Engineer: The target is a type II toxin-antitoxin system HigB family toxin from Cyanophyceae.

Target sequence: MELIGQYQLRKDAAKYGDTHRTIEAWMRVVEEAEWSNITQVRKTYPSADYVKGRTVFNIKGNSYRLITVIDYSLQIIVYETFLTHAEYDKYQF

Starting nanobody, numbered sequentially along its chain: QVQLQESGGGLVQAGGSLRLSCAASGSISSKAAMGWYRQAPGKQREFVAISLSGYLFYAGSVKGRFTISRDNAKNTVYLQMNSLEPEDTAVYYCNVRRGSRTYWGQGTQVTVSA

Backbone model:
């Protein structure tokens, strides 16, 4: 898929220590993926969730949430925001 | 096929504003993604803004200063650029994503003087 917002994702995730390797791996997986639906996303990331039009990925176990918008027909994924678990509990979709 | 024509570029003083337009000359779906990219001399083309499925996304460097909008009846996407800085100097490209195809315009030069 085409990933949009890579620079901002790297910048946001860099605020938190050891996220770099996990985020770079996630970006590579996304760029190589041809997901057609959330079921296919979950084959790669079983804990991925769909909430009010967003696809949410868990990063470093449950420590962080990576919020995206995916258009499967266009094969585009757009980075929205990167949150701690506590921030996610308060996040307005 | 889709052909894209950017307009509205030019020379502007820092702190000024410009409005870019991109008209599509072919049939496009209202569900197509439309966006703006830019390329400064000696740099890679970078993302600026995209309109996708009713969502608007911006590069961090332009958030709060630039606004993307879309007129589906005219097959046109706009980029309102406010509080322009010399670092915004670039060729601005419109693009349209429809199915597996990506269409690019020829670009319009924006030059921001100090």
């Amino acid at each position: 898929m085409e990933l949009i917002g890579q620079y901002q994702l790297r910048k946001d995730a860099a605020k938190y220590g050891d996220t770099h390797r996990t985020i770079e791996a996630w970006m590579r997986v996304v760029e190589e993926a041809e997901w057609s639906n959330i079921t296919q996303v979950r084959k790669t990331y079983p804990s991925a969730d769909y909430v009010k039009g967003r696809t949410v990925f868990n990063i470093k176990g449950n420590s962080y949430r990576l919020i995206t918008v995916i258009d499967y027909s266009l094969q585009i994924i757009v980075y929205e925001t990167f949150l701690t678990h506590a921030e996610y509990d308060k996040y307005q979709f | 096929q889709v052909q894209l024509q950017e307009s509205g570029g030019g020379l502007v003083q820092a702190g000024g504003s410009l409005r870019l337009s991109c008209a599509a000359s072919g049939s496009i779906s209202s569900k197509a993604a439309m966006g703006w990219y830019r390329q400064a001399p000696g740099k890679q083309r970078e993302f600026v803004a995209i309109s996708l499925s009713g969502y608007l996304f911006y590069a961090g460097s332009v958030k709060g200063r630039f606004t993307i909008s879309r007129d589906n009846a005219k097959n046109t996407v706009y980029l309102q650029m406010n509080s322009l800085e010399p670092e915004d100097t670039a060729v601005y490209y419109c693009n349209v994503r429809r199915g597996s195809r990506t269409y690019w315009g020829q670009g319009t030069q924006v030059t921001v003087s100090a």

Analyst: All structures and outcomes here are computed predictions, with no binding measurements behind them.

Engineer: What does K31->E do in the binder's CDR1?

Analyst: K31 only grazes the target's L74. Predicted binding is reduced relative to the starting design, which remains the current lead. E31 grazes the same leucine, so the contacts don't explain the loss, though the reversed charge may matter.

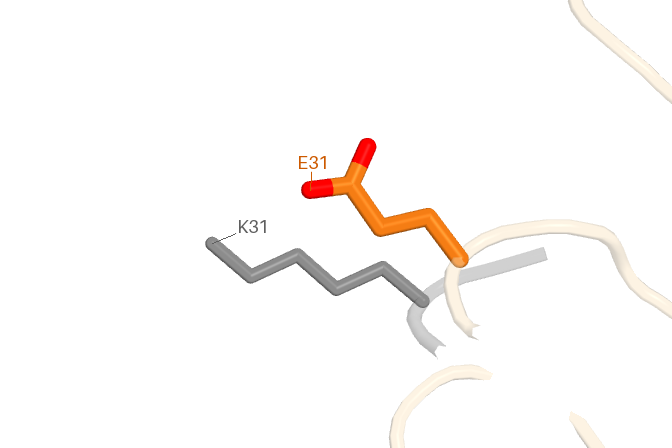
K31->E, with no target residue near enough to draw; close-ups show the old side chain in gray, the new one in orange and target residues in blue. Each close-up shows one of several predicted models, with close polar atoms joined by dashes; the text goes by what most predictions agree on, which may be fewer bonds.

Engineer: How about S53->A, in CDR2?

Analyst: S53 forms a hydrogen bond with the target's D71. This mutant underperforms the current lead in silico. Alanine has no hydroxyl to offer the aspartate and makes no steady contact with the target, which suggests that a hydrogen bond from this position is useful.

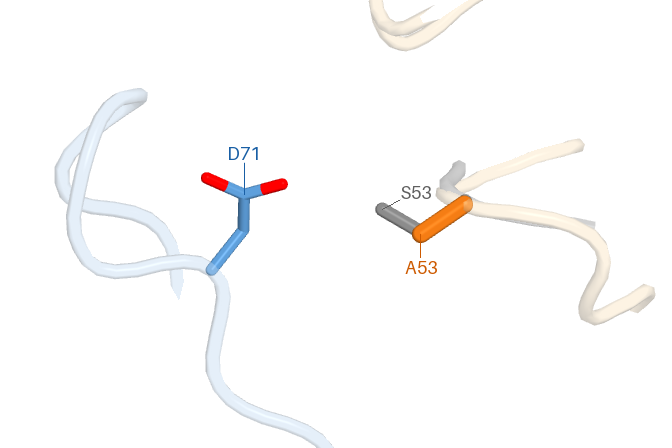
S53->A beside the target's D71.

Engineer: And R98->K, in CDR3?

Analyst: R98 makes only glancing contact with the target's L74. Predicted binding is essentially unchanged, so the mutation isn't kept. Lysine preserves both the positive charge and the faint contact, and arginine's guanidinium group seems to offer nothing special here.

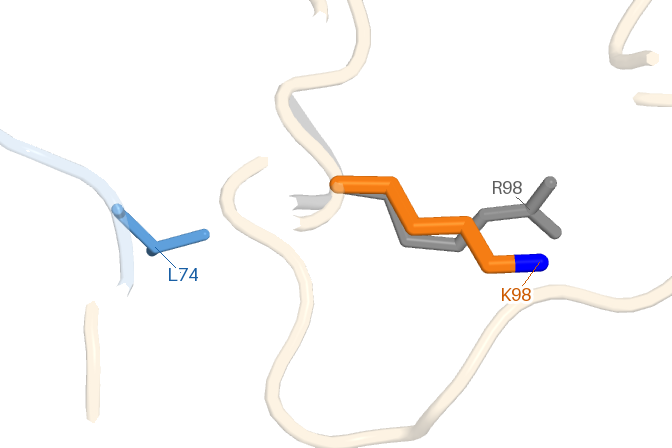
R98->K near the target's L74.

Engineer: What happens with F57->R, in CDR2?

Analyst: F57 rests against the target's V69 and V78, both in strands. The predicted effect is strongly negative, and the mutant has no reliable placement on the target. Valines offer a nonpolar surface that suits a phenyl ring, whereas a charged group would probably lose its surrounding water there with little in return.

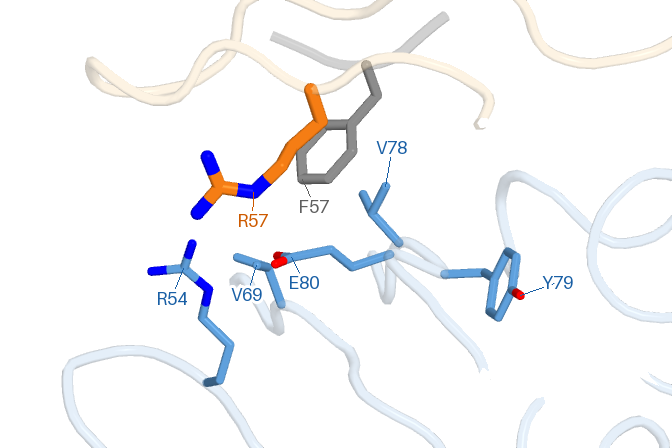
F57->R with the target's R54, V69, V78, Y79 and E80.

Engineer: What about I50->Y, also in CDR2?

Analyst: I50 just brushes the target's I4. Predicted binding is sharply reduced, and the arrangement of the complex becomes uncertain. So light a contact hardly accounts for that. One possibility is that isoleucine's shape supports the neighboring binder residues in a way that tyrosine's ring cannot.

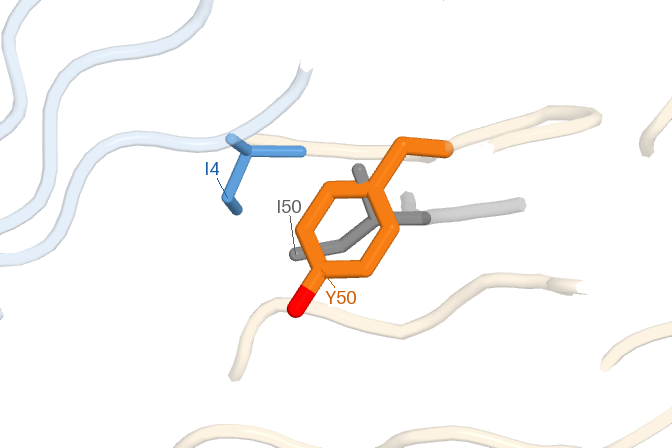
I50->Y near the target's I4.

Engineer: Suppose we take F57->E.

Analyst: That replaces the ring lying on the target's V69 and V78. The mutant underperforms in silico, less severely than the arginine version, but it also lacks a dependable binding mode. With both charges disfavored, the likely problem is giving up a close nonpolar fit to the valines.

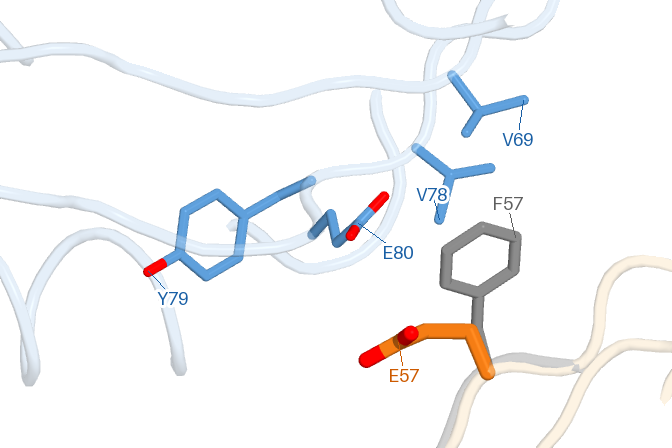
F57->E laid onto the current lead's pose, with the target's V69, V78, Y79 and E80.

Engineer: How does S53->F fare?

Analyst: The serine being replaced is the hydrogen-bond partner of the target's D71. Here the predicted effect is negative by a wide margin, and no trustworthy pose emerges. Like alanine, phenylalanine has no side-chain donor. It would also put a rigid, greasy ring beside a carboxylate, which may explain the heavier penalty.

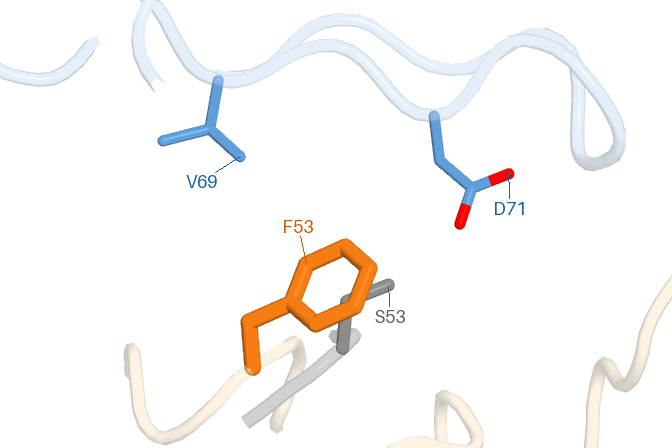
S53->F with the target's V69 and D71.

Engineer: Next door in CDR2, what does L52->Y do?

Analyst: L52 sits against the target's D71. This mutant underperforms badly in silico, with no clear position on the target. The target's hydrophobic L74, I76 and V78 lie nearby, and a broad, flat ring with a polar tip may fit among them less well than a compact aliphatic side chain.

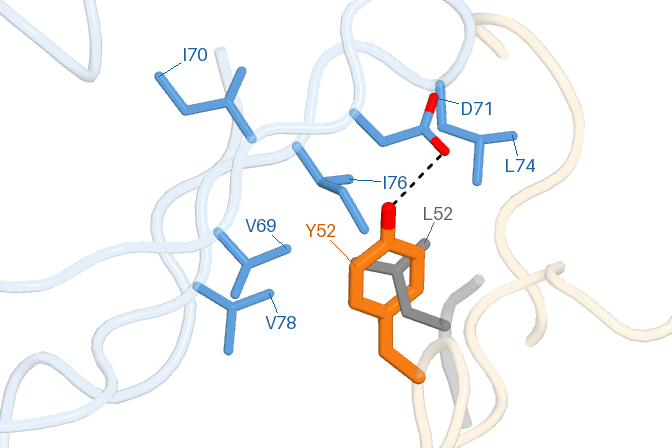
L52->Y with the target's V69, I70, D71, L74, I76 and V78.

Engineer: With an aspartate that close, what about L52->R?

Analyst: Leucine meets the target's D71 through packing alone. With arginine, predicted binding is greatly reduced, and the pose is again unresolved. A salt bridge is conceivable on paper, but the surroundings are largely nonpolar and probably accommodate a long, charged side chain poorly. A nearby opposite charge is no guarantee of a gain.

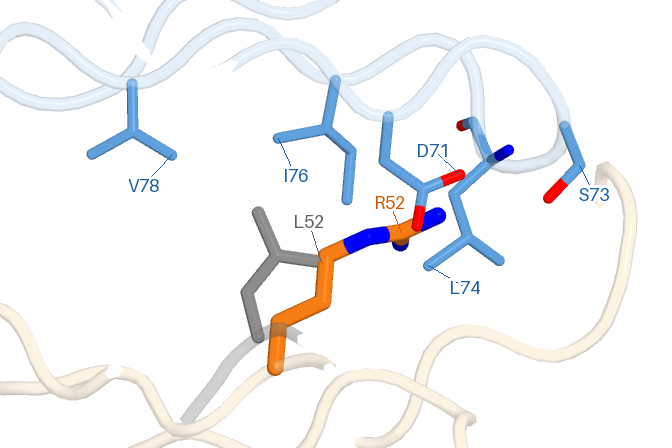
L52->R laid onto the current lead's pose, with the target's D71, S73, L74, I76 and V78.

Engineer: Back in CDR3, what comes of R98->Y?

Analyst: The arginine only skims the target's L74. The predicted effect is neutral, and the current lead stands. Tyrosine skims that leucine too. Since the charge can give way to a ring at no apparent cost, this looks like a tolerant position at the edge of the interface.

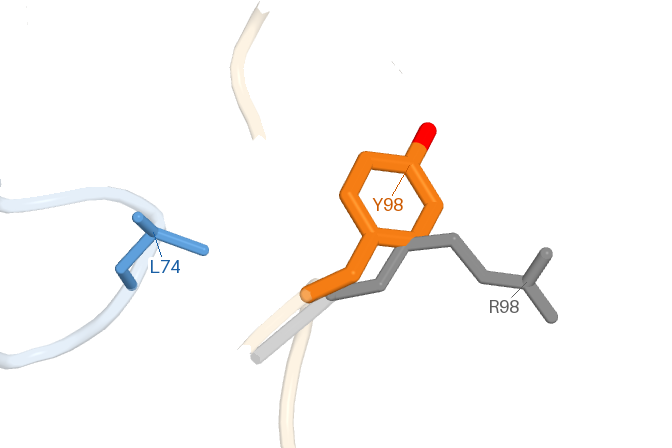
R98->Y near the target's L74.

Engineer: And F57->Y, which adds only a hydroxyl?

Analyst: The existing phenyl ring covers the target's V69 and V78. The mutant falls far short of the current lead in silico and cannot be placed with confidence. Being aromatic is evidently not enough. The hydroxyl may crowd the site or end up buried without a good partner, though an uncertain structure can't settle which.

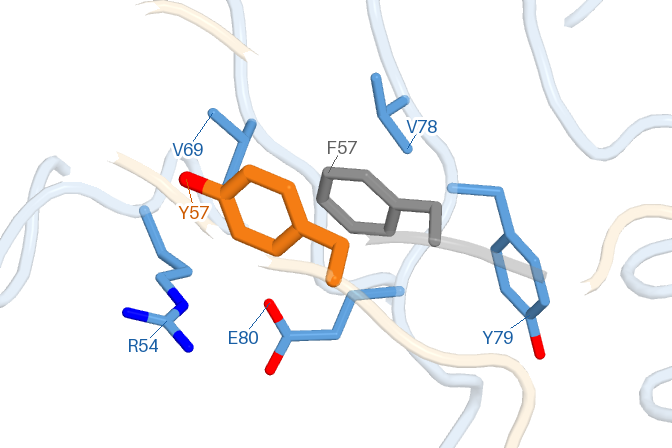
F57->Y with the target's R54, V69, V78, Y79 and E80.

Engineer: What does R97->V do in CDR3?

Analyst: R97 forms a salt bridge with the target's E2 and leans on its I76. Predicted binding is heavily reduced, leaving no well-defined complex. Arginine can do both jobs because it carries a charge at the end of a long, partly nonpolar chain. Valine cannot pair with the glutamate and may be too short to reach the isoleucine.

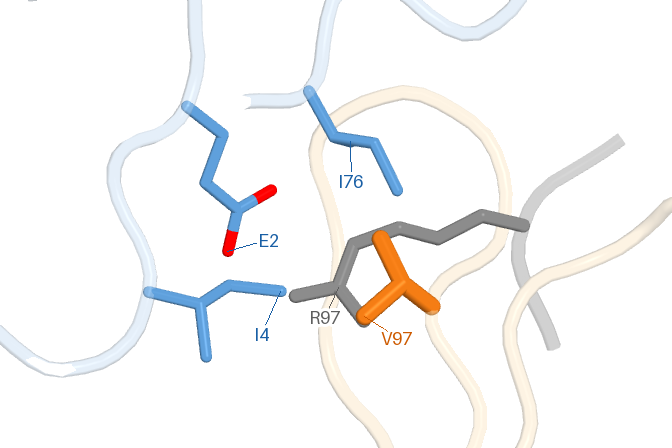
R97->V with the target's E2, I4 and I76.

Engineer: How about I50->V, one carbon smaller?

Analyst: The isoleucine has just that marginal contact with the target's I4. The predicted effect is large and negative, and the binding mode is left in doubt. Valine keeps the branching and the nonpolar character, so the position appears sensitive to exact shape. The contacts themselves don't show why.

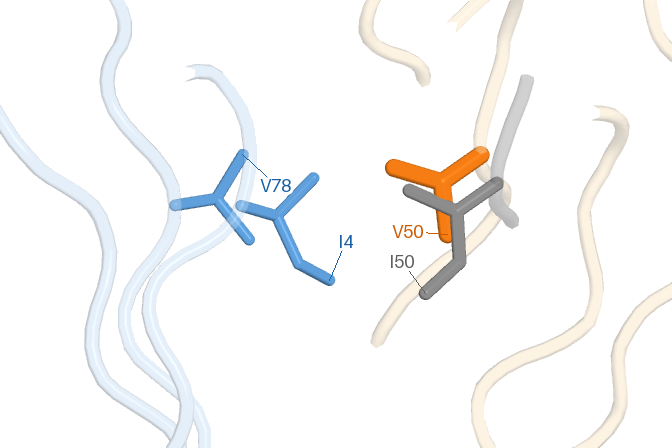
I50->V with the target's I4 and V78.

Engineer: And I50->A?

Analyst: This trims the side chain that brushes the target's I4 down to a methyl. It underperforms severely in silico, again without a credible pose. Larger and smaller replacements all do poorly, which fits the idea that I50 helps shape the binding surface even though it has little direct contact.

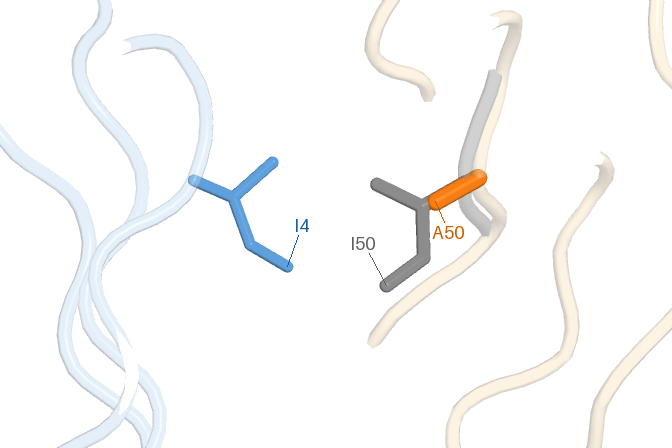
I50->A laid onto the current lead's pose, near the target's I4.

Engineer: What happens with Y55->F, in CDR2?

Analyst: Y55 lies against the target's R54 and V69. Predicted binding is greatly improved, and this mutant becomes the current lead. F55 keeps those contacts and also reaches the target's loop residue G53. The tyrosine shows no hydrogen bond to the target, so removing its hydroxyl probably lets the ring settle closer without having to strip water from a polar group.

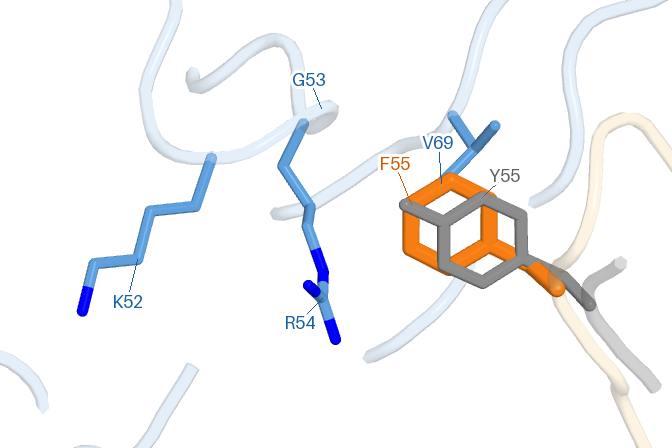
Y55->F with the target's K52, G53, R54 and V69.

Engineer: With F55 in place, what about R98->M?

Analyst: R98 still only grazes the target's L74. The mutant outperforms the current lead in silico and takes its place. Methionine's contact is just as faint, so the contacts don't explain the gain. A flexible, uncharged side chain may suit the neighboring leucine, but losing the charge is unlikely to be the whole reason, since tyrosine made no difference in the earlier background.

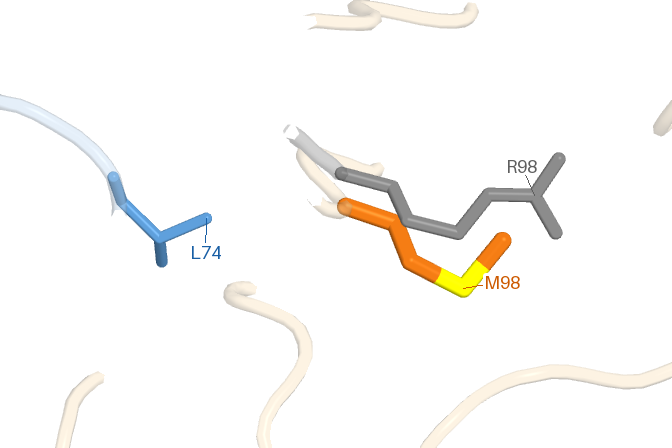
R98->M near the target's L74.

Engineer: On the design carrying F55 and M98, what does S53->R do?

Analyst: S53 still donates its hydrogen bond to the target's D71. Predicted binding is about unchanged, so serine stays. R53 bonds to the backbone of the target's I70 instead, while the binder's L52 loses a contact with the target's V78 that it has in the current lead. Arginine is large yet tolerated, so hydrogen bonding, which the alanine and phenylalanine side chains lack, seems to matter more than size.

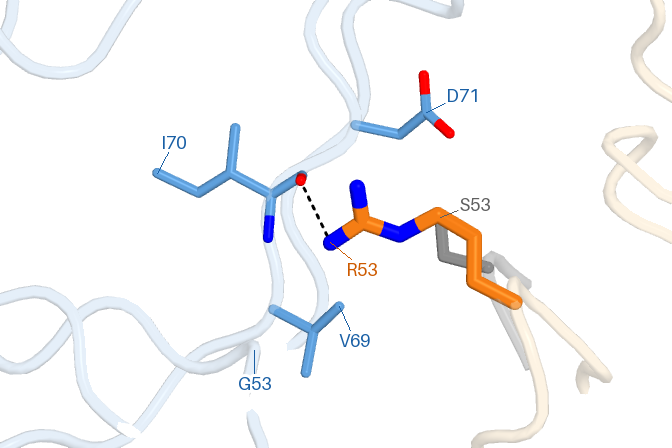
S53->R with the target's G53, V69, I70 and D71.

Engineer: What is the effect of F57->P?

Analyst: In the current lead, F57 contacts the target's V69, V78 and E80. The predicted effect is strongly negative. Proline still touches the valines but no longer reaches E80. The binder's framework residue F47 gains contact with the target's V78, while the binder's L52 loses it. Proline's small ring probably covers the patch less fully, and its constrained backbone may distort this stretch of the nanobody.

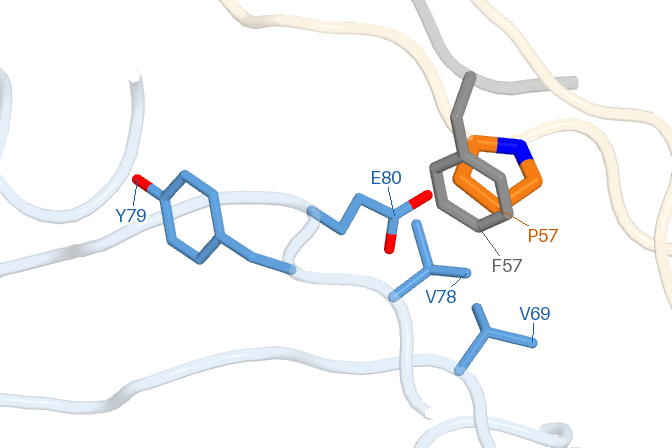
F57->P with the target's V69, V78, Y79 and E80.

Engineer: And L52->I?

Analyst: In the current lead, L52 nestles against the target's D71, I76 and V78. Predicted binding is improved, and the mutation is kept. I52 retains those contacts and adds the target's L74. Isoleucine has the same size and nonpolar character as leucine but branches nearer the backbone, which seems to fit this hydrophobic cluster better without the bulk or polarity of tyrosine and arginine.

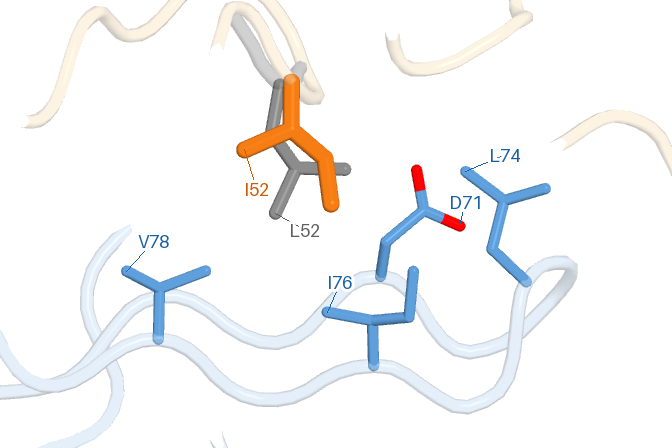
L52->I with the target's D71, L74, I76 and V78.

Engineer: Which design comes out best overall?

Analyst: The one carrying L52->I/Y55->F/R98->M. It far outperforms the starting design in silico, and its interface is predicted with confidence.

Final sequence: QVQLQESGGGLVQAGGSLRLSCAASGSISSKAAMGWYRQAPGKQREFVAISISGFLFYAGSVKGRFTISRDNAKNTVYLQMNSLEPEDTAVYYCNVRMGSRTYWGQGTQVTVSA

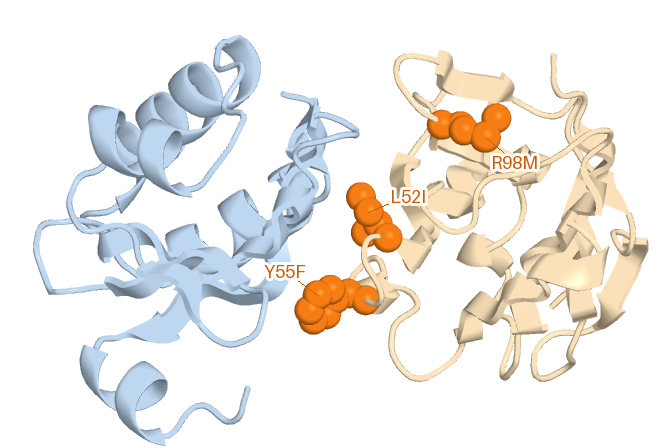
The whole final complex, with the target in pale blue, the binder in pale orange and the side chains that differ from the start as orange spheres.

Engineer: So what does this target want from a binder?

Analyst: The predictions favor closely fitted nonpolar side chains over its strands and adjoining loops, mostly supplied by CDR2. That means phenylalanine at binder position 55 against the target's G53, R54 and V69, phenylalanine at 57 against its V69, V78 and E80, and isoleucine at 52 against its D71, L74, I76 and V78. The framework's F47 also rests on the target's I4, although no mutant tests it.

Polar contacts complement that packing. Binder position 97 favors arginine, pairing with the target's E2 while lying on its I76. Position 53 favors a hydrogen-bond donor, either serine to the target's D71 or arginine to its I70 backbone. Among binder residues with little direct contact, the predictions favor keeping I50 and K31 and placing methionine at 98.

On the binder, they argue against tyrosine at 52, 55 or 57, charges at 52 or 57, proline at 57, nonpolar side chains at 53, valine at 97, glutamate at 31 and resizing I50. Within the packed region, even a hydroxyl or a shifted branch changes predicted binding, so exact shape appears to count as much as chemical class.